The target is a bacterial thiamine-binding protein: MNHISKAYQYFLFDFCLIKERIPMLAHIQFIPVGTGEELKELIAKTVDIIEKTELDYQLTSMGTLVEGEWDEIMALVRKCHDTLFEQANRIVTSIVLDDRKDAKNRLKGKVLEVEYALGRSLKTAGLT

The starting nanobody is: QVQLQESGGGLVQAGGSLRLSCAASGRTRRVRAMAWFRQTPGKEREFVAAINLRSGITLYADSVKGRLTISRGNAKNTVSLQMNVLKPDDTAVYYCAAIALRYSGIDPYWGQGTQVTVSS

Predicted starting complex, target first:
């Protein structure tokens, strides 16, 4: 099974998916500036918005990892900002994008990408 | 996250035809291609046909060219396999696969399979 599965994945990738783009991975952190006690409620609203997009995402202690295309990620960020501005006057948002042109050499796919599945935590700068 | 439901298998005489269908449900947004594989007792699972759901580009195993046709169905994330001029050697369990494209690479999902039996 495993040897056959790898051969099939490689074959399909090279021929059937050659012009497909892999989605970007975005790390997004929203920091509404203001009273800290309302922060949890505001962050929960952004999680609801993310769930409604049906994009793959994972919550981390340092923000949210989201997979998507450029327009999907940016539309998500704008919607979150619009919602957060209902209660906050200032938002600092950090976005880090890992955008790759093609998906070649992905034969070892999700079996070997355990770090993504675990949602690796990163040290934040002291500006929270 | 992706569930696949095959249908259309059964018993048919040599020279006959069958049409298999497969529908993907659940979180199908990332599905880019669907494919058919088949497995006979005592043999390894083999590729039959694939189709890119966005472009319509198809690929066939040499053993089935000209007799089997994969196409996109009327519903989203549905494919069919039209099987013509069937031979006893086509007897197998036919599995549907959905191929999702993730940041981490290819993420395949498999159906439970449907039996096709071709009698002489």

The site combines an exposed, largely hydrophobic target helix (Y8, F11, L12, F15), the following loop (E20, I22), and an acidic region (D56, E67, E69, D98). The nanobody meets the helix with framework residues F37 and F47 and the acids with arginines from its CDR loops. Both chains are numbered sequentially, without an antibody numbering scheme.

All structures and binding changes here are computed, and none is confirmed by measurement. Each design is compared with the reference, the best sequence so far.

## Design 1

The substitutions are I to L at position 51, T to R at 58 and L to F at 101. This design is expected to be a weaker binder than the starting nanobody, which remains the reference. No reliable pose emerges. In CDR3, L101 lies against target E20 and I22, where a rigid ring may fit poorly, although the other substitutions could contribute.

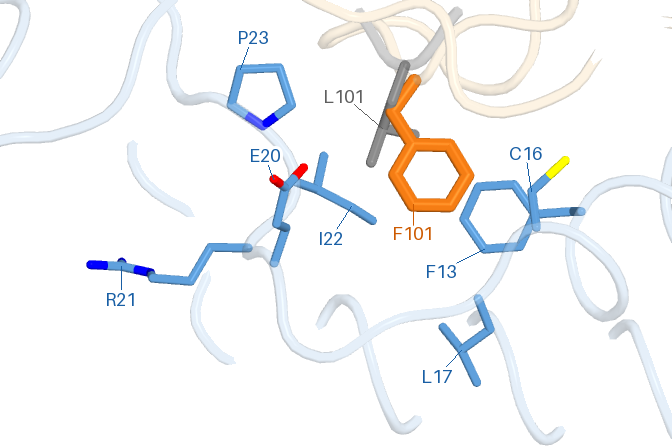
L to F at position 101 near target E20 and I22, with the old side chain gray, the new one orange and target residues blue. In every panel, a dashed line is a polar contact in that particular model; the description keeps to bonds found in a majority of the models.

## Design 2

Changing I to F at position 99 and P to D at 108 gives what is expected to be a stronger binder, and both carry forward. F99 keeps the contact with target L12. P108 has no lasting partner, whereas D108 meets target N2 and H3 and hydrogen-bonds to the H3 backbone. The pose also shifts, bringing binder A50 against target F15, so the gain may be distributed.

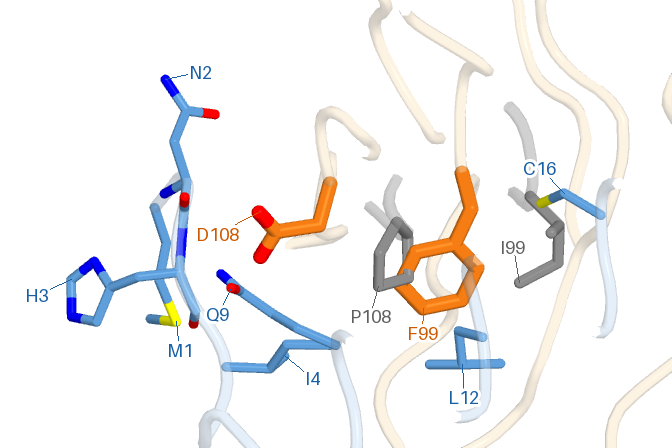
P to D at position 108 and I to F at 99, with target N2, H3 and L12.

## Design 3

Next come R to G at position 30, A to G at 50 and I to N at 51. A weaker binder is expected, so design 2 stays the reference. None of the new residues holds a steady contact. Losing the A50 methyl removes packing against target F15, and the added glycines may loosen the loops as the pose moves.

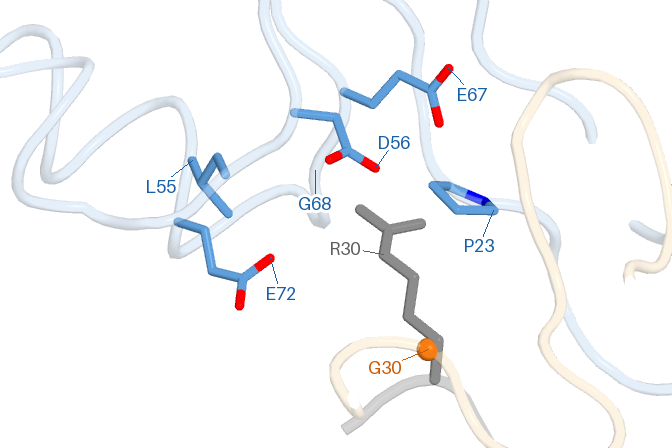
R to G at position 30, near target P23, D56 and E67.

## Design 4

With R to W at position 30, I to L at 106 and Y to A at 109, the nanobody is expected to be a much weaker binder, and the reference stands. Its placement is uncertain. Binder I106 rests against target L12 and F13, and leucine's different branching may disturb that fit. Tryptophan's bulk or the loss of Y109's ring could also matter.

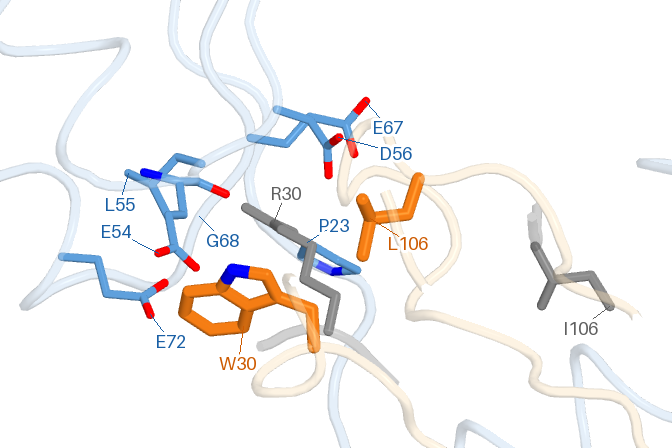
R to W at position 30 and I to L at 106, laid onto the reference pose, with target P23, D56 and E67.

## Design 5

Here R changes to K at position 27, Y to F at 103 and D to E at 108. Predicted binding is about the same, and none is kept. F103 loses the hydrogen bond to target D98 but preserves the ring's packing, suggesting the hydroxyl is dispensable. K27 gives up a salt bridge with target E51, and E108 trades target N2 and H3 for I4.

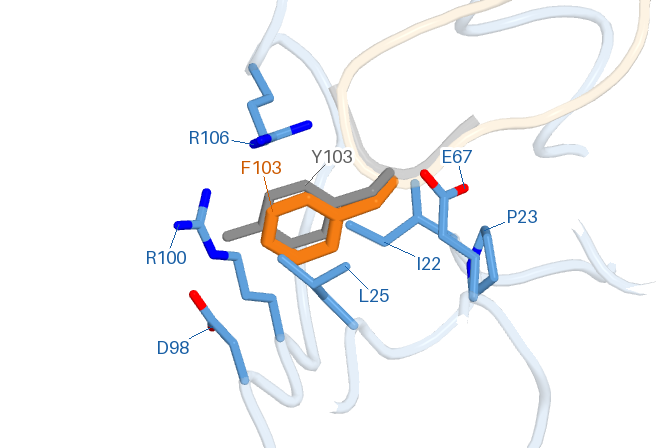
Y to F at position 103, among target L25, E67, D98 and R100.

## Design 6

This design combines R to Y at position 30, N to H at 52 and Y to N at 103. It is expected to be a stronger binder and becomes the reference. R30 only grazes the target, but Y30 lies against target P23, D56 and E67 and hydrogen-bonds to the backbone of both acids. In CDR2, H52 reaches beyond target F15 to hydrogen-bond with E20 and the I18 backbone. N103 loses packing against target I22 and R100, a possible cost that these gains may cover.

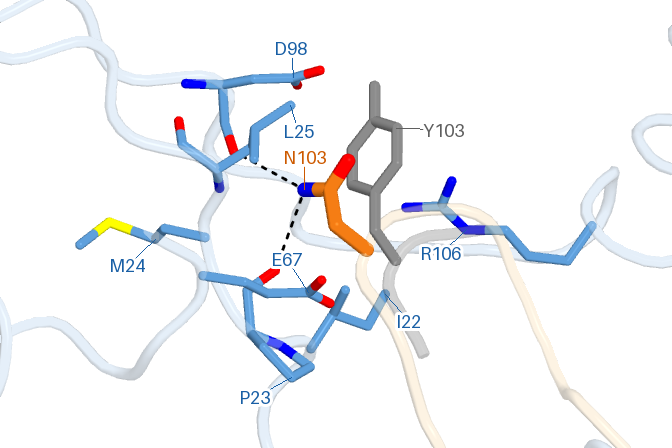
Y to N at position 103, near target P23, L25, E67 and D98.

## Design 7

The substitutions are R to T at position 29, A to V at 33 and N back to Y at 103. Together they are expected to make a stronger binder, the new reference. T29 exchanges a salt bridge with target E72 for a hydrogen bond to the target's E54 backbone. The larger V33 touches target C16 as well as F15. Y103 regains packing against target D98 and R100 and hydrogen-bonds to both. Fuller packing plausibly helps, though no substitution is tested alone.

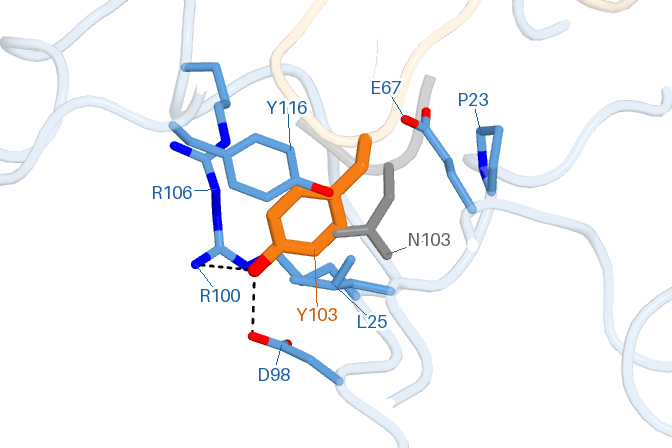
N to Y at position 103, among target L25, E67, D98 and R100.

## Design 8

Changing I to F at position 51, I to M at 57 and F to I at 99 leaves expected binding essentially level, and design 7 remains the reference. F51 still only brushes target F15, while M57 covers target F15 and I18 as isoleucine does. I99 trades target M1 and L12 for C16. These positions appear to tolerate some hydrophobic exchange.

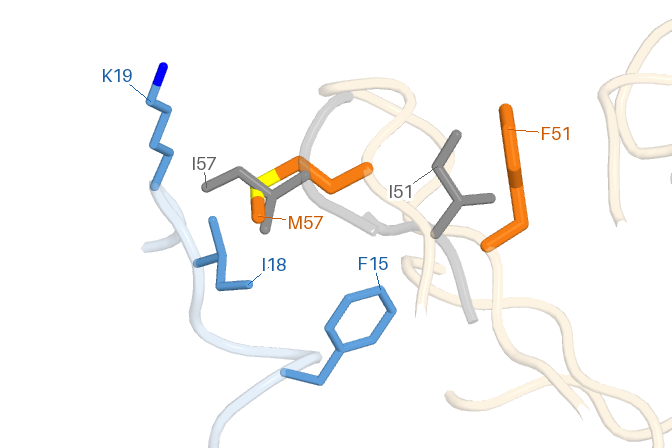
I to M at position 57 and I to F at 51, with target F15, I18 and K19.

## Design 9

Now T changes to I at position 29, H to Y at 52 and D to F at 108. The result is expected to be a weaker binder and is set aside. I29 and F108 lack the polar side chains of their predecessors, and the hydrogen bonds to the target's E54 and M1 backbone disappear. Y52 makes new contacts but loses the hydrogen bond to target E20. Binder R32 and R54 also lose their salt bridges to E20, perhaps displaced by the larger ring.

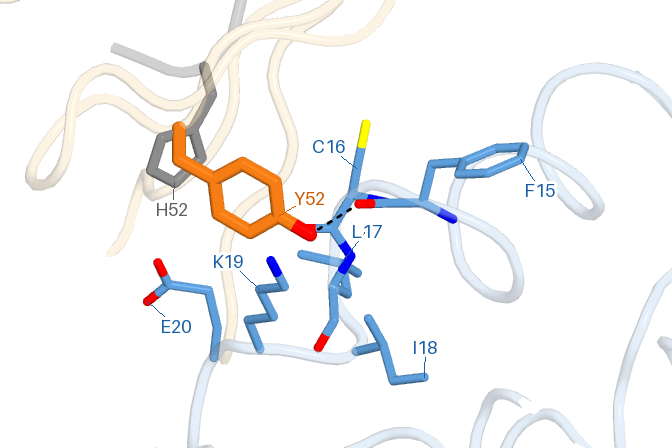
H to Y at position 52, beside target F15, C16, K19 and E20.

## Design 10

The substitutions V to A at position 33, L to P at 101 and R to T at 102 are expected to produce a much weaker binder. None is kept, and the pose is unresolved. In the reference, L101 nestles among target L17, E20, I22 and P23, while R102 pairs with target D56 and E67. Proline constrains the backbone and threonine has no charge, so CDR3 probably loses both holds.

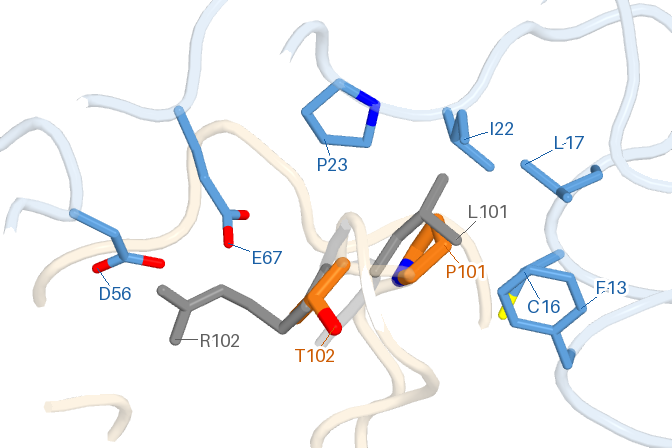
L to P at position 101 and R to T at 102, with target L17, I22, D56 and E67.

## Design 11

With S to P at position 55 and Y to S at 103, a much weaker binder is expected, and the reference holds. The model cannot place it reliably. Serine is probably too small to replace Y103 against target L25, E67, D98 and R100. Binder S55 hardly reaches target K19, but proline there might distort CDR2.

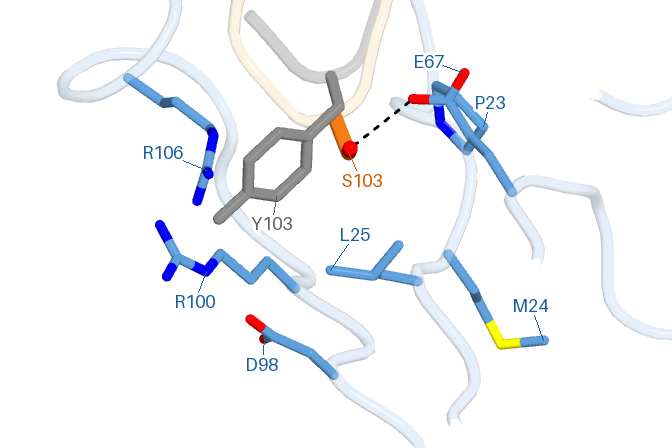
Y to S at position 103, near target L25, D98 and R100.

## Design 12

Here Y changes to N at position 30, V to F at 33 and T to G at 58. This is expected to be a much weaker binder and is not retained. N30 hydrogen-bonds to target D56 but loses tyrosine's broad packing. F33 touches target F15 but not C16, and G58 makes no stable contact. The pose shifts and framework F37 and F47 lose contacts, possibly because F33 crowds the helix.

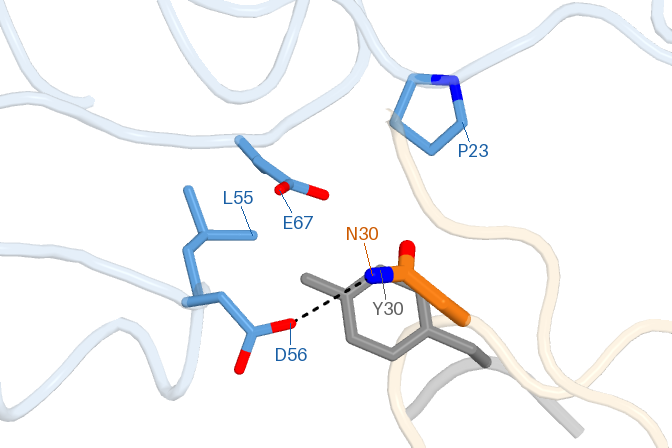
Y to N at position 30, near target P23, D56 and E67.

## Design 13

Changing T to L at position 29, V to A at 33 and R to S at 102 is expected to give a much weaker binder, leaving the reference unchanged. No dependable pose results. Serine cannot form R102's salt bridges with target D56 and E67. Since earlier references tolerate A33, lost charge is a likely cause, as in design 10, though L29 may contribute.

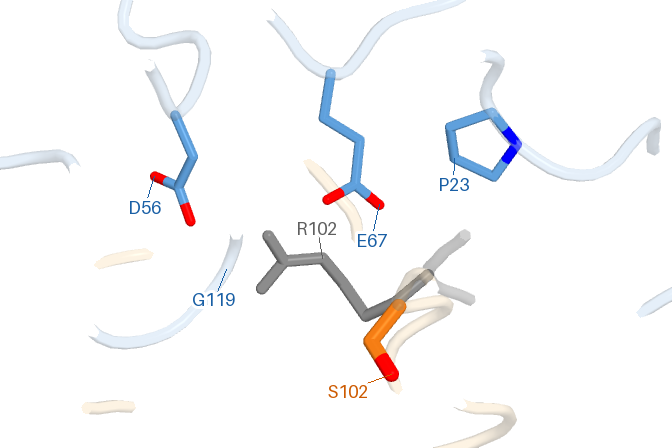
R to S at position 102, laid onto the reference pose, with target D56 and E67.

## Design 14

The substitutions are I to P at position 51 and Y to N at 103. The expectation is a weaker binder, so neither carries forward. P51 remains at the fringe of target F15. N103 keeps target L25 and backbone hydrogen bonds but loses D98 and R100, and the pose shifts. This suggests design 6 improves despite its asparagine, although proline clouds the comparison.

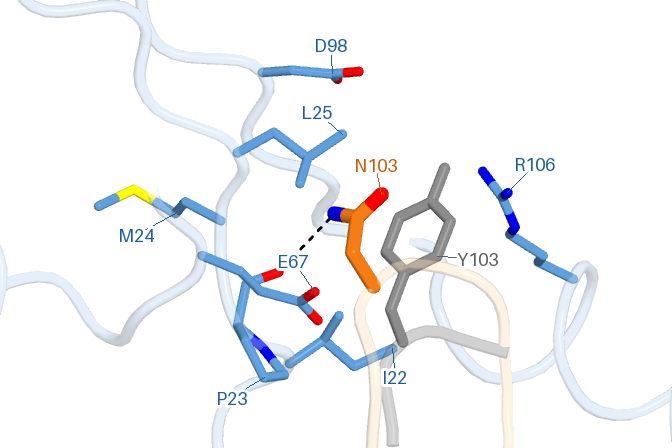
Y to N at position 103, with target P23, L25, E67 and D98.

## Design 15

With Y to K at position 30 and L to I at 101, the design is expected to be a weaker binder, and the reference stays. K30 forms a salt bridge with target E72 but gives up tyrosine's packing and hydrogen bonds. I101 retains target E20 and I22 while losing L17 and P23. The new charge pair apparently cannot offset these losses.

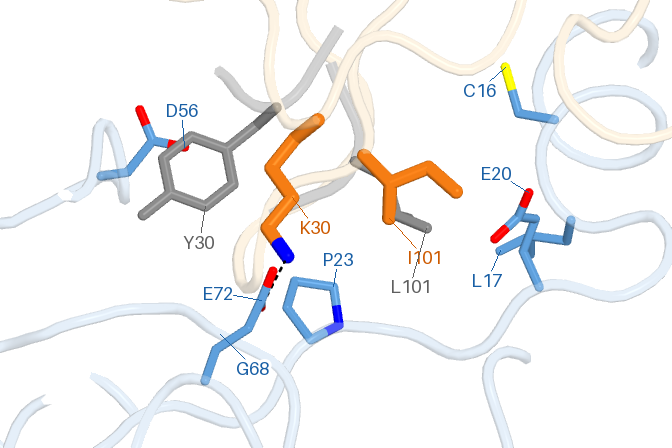
L to I at position 101 and Y to K at 30, with target L17, P23, D56 and E72.

## What the target favors

Design 7 is the best overall and is expected to be a much stronger binder than the start, with moderate confidence in its modelled interface. It carries T29, Y30, V33, H52, F99 and D108.

Its sequence is: QVQLQESGGGLVQAGGSLRLSCAASGRTTYVRVMAWFRQTPGKEREFVAAIHLRSGITLYADSVKGRLTISRGNAKNTVSLQMNVLKPDDTAVYYCAAFALRYSGIDDYWGQGTQVTVSS

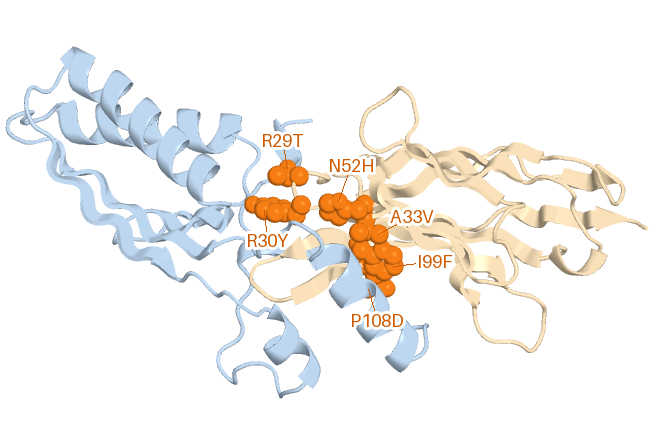
The final complex, with the target pale blue, the binder pale orange and side chains differing from the start as orange spheres.

The predictions favor hydrophobic cover for the target helix from binder V33, F37, F47, A50, I57, L59, F99 and I106, with some latitude at 57 and 99. Around the target's acids, they favor arginine at 32, 54 and 102, histidine at 52, tyrosine at 30 and an aromatic ring at 103. Leucine suits position 101, while polar T29 and D108 reach the target backbone.

The predictions argue against removing the charge at 102, shrinking 103, replacing Y30 or L101, and placing large rings at 33 or 52. Because substitutions are always tested in groups, each of these preferences remains an inference.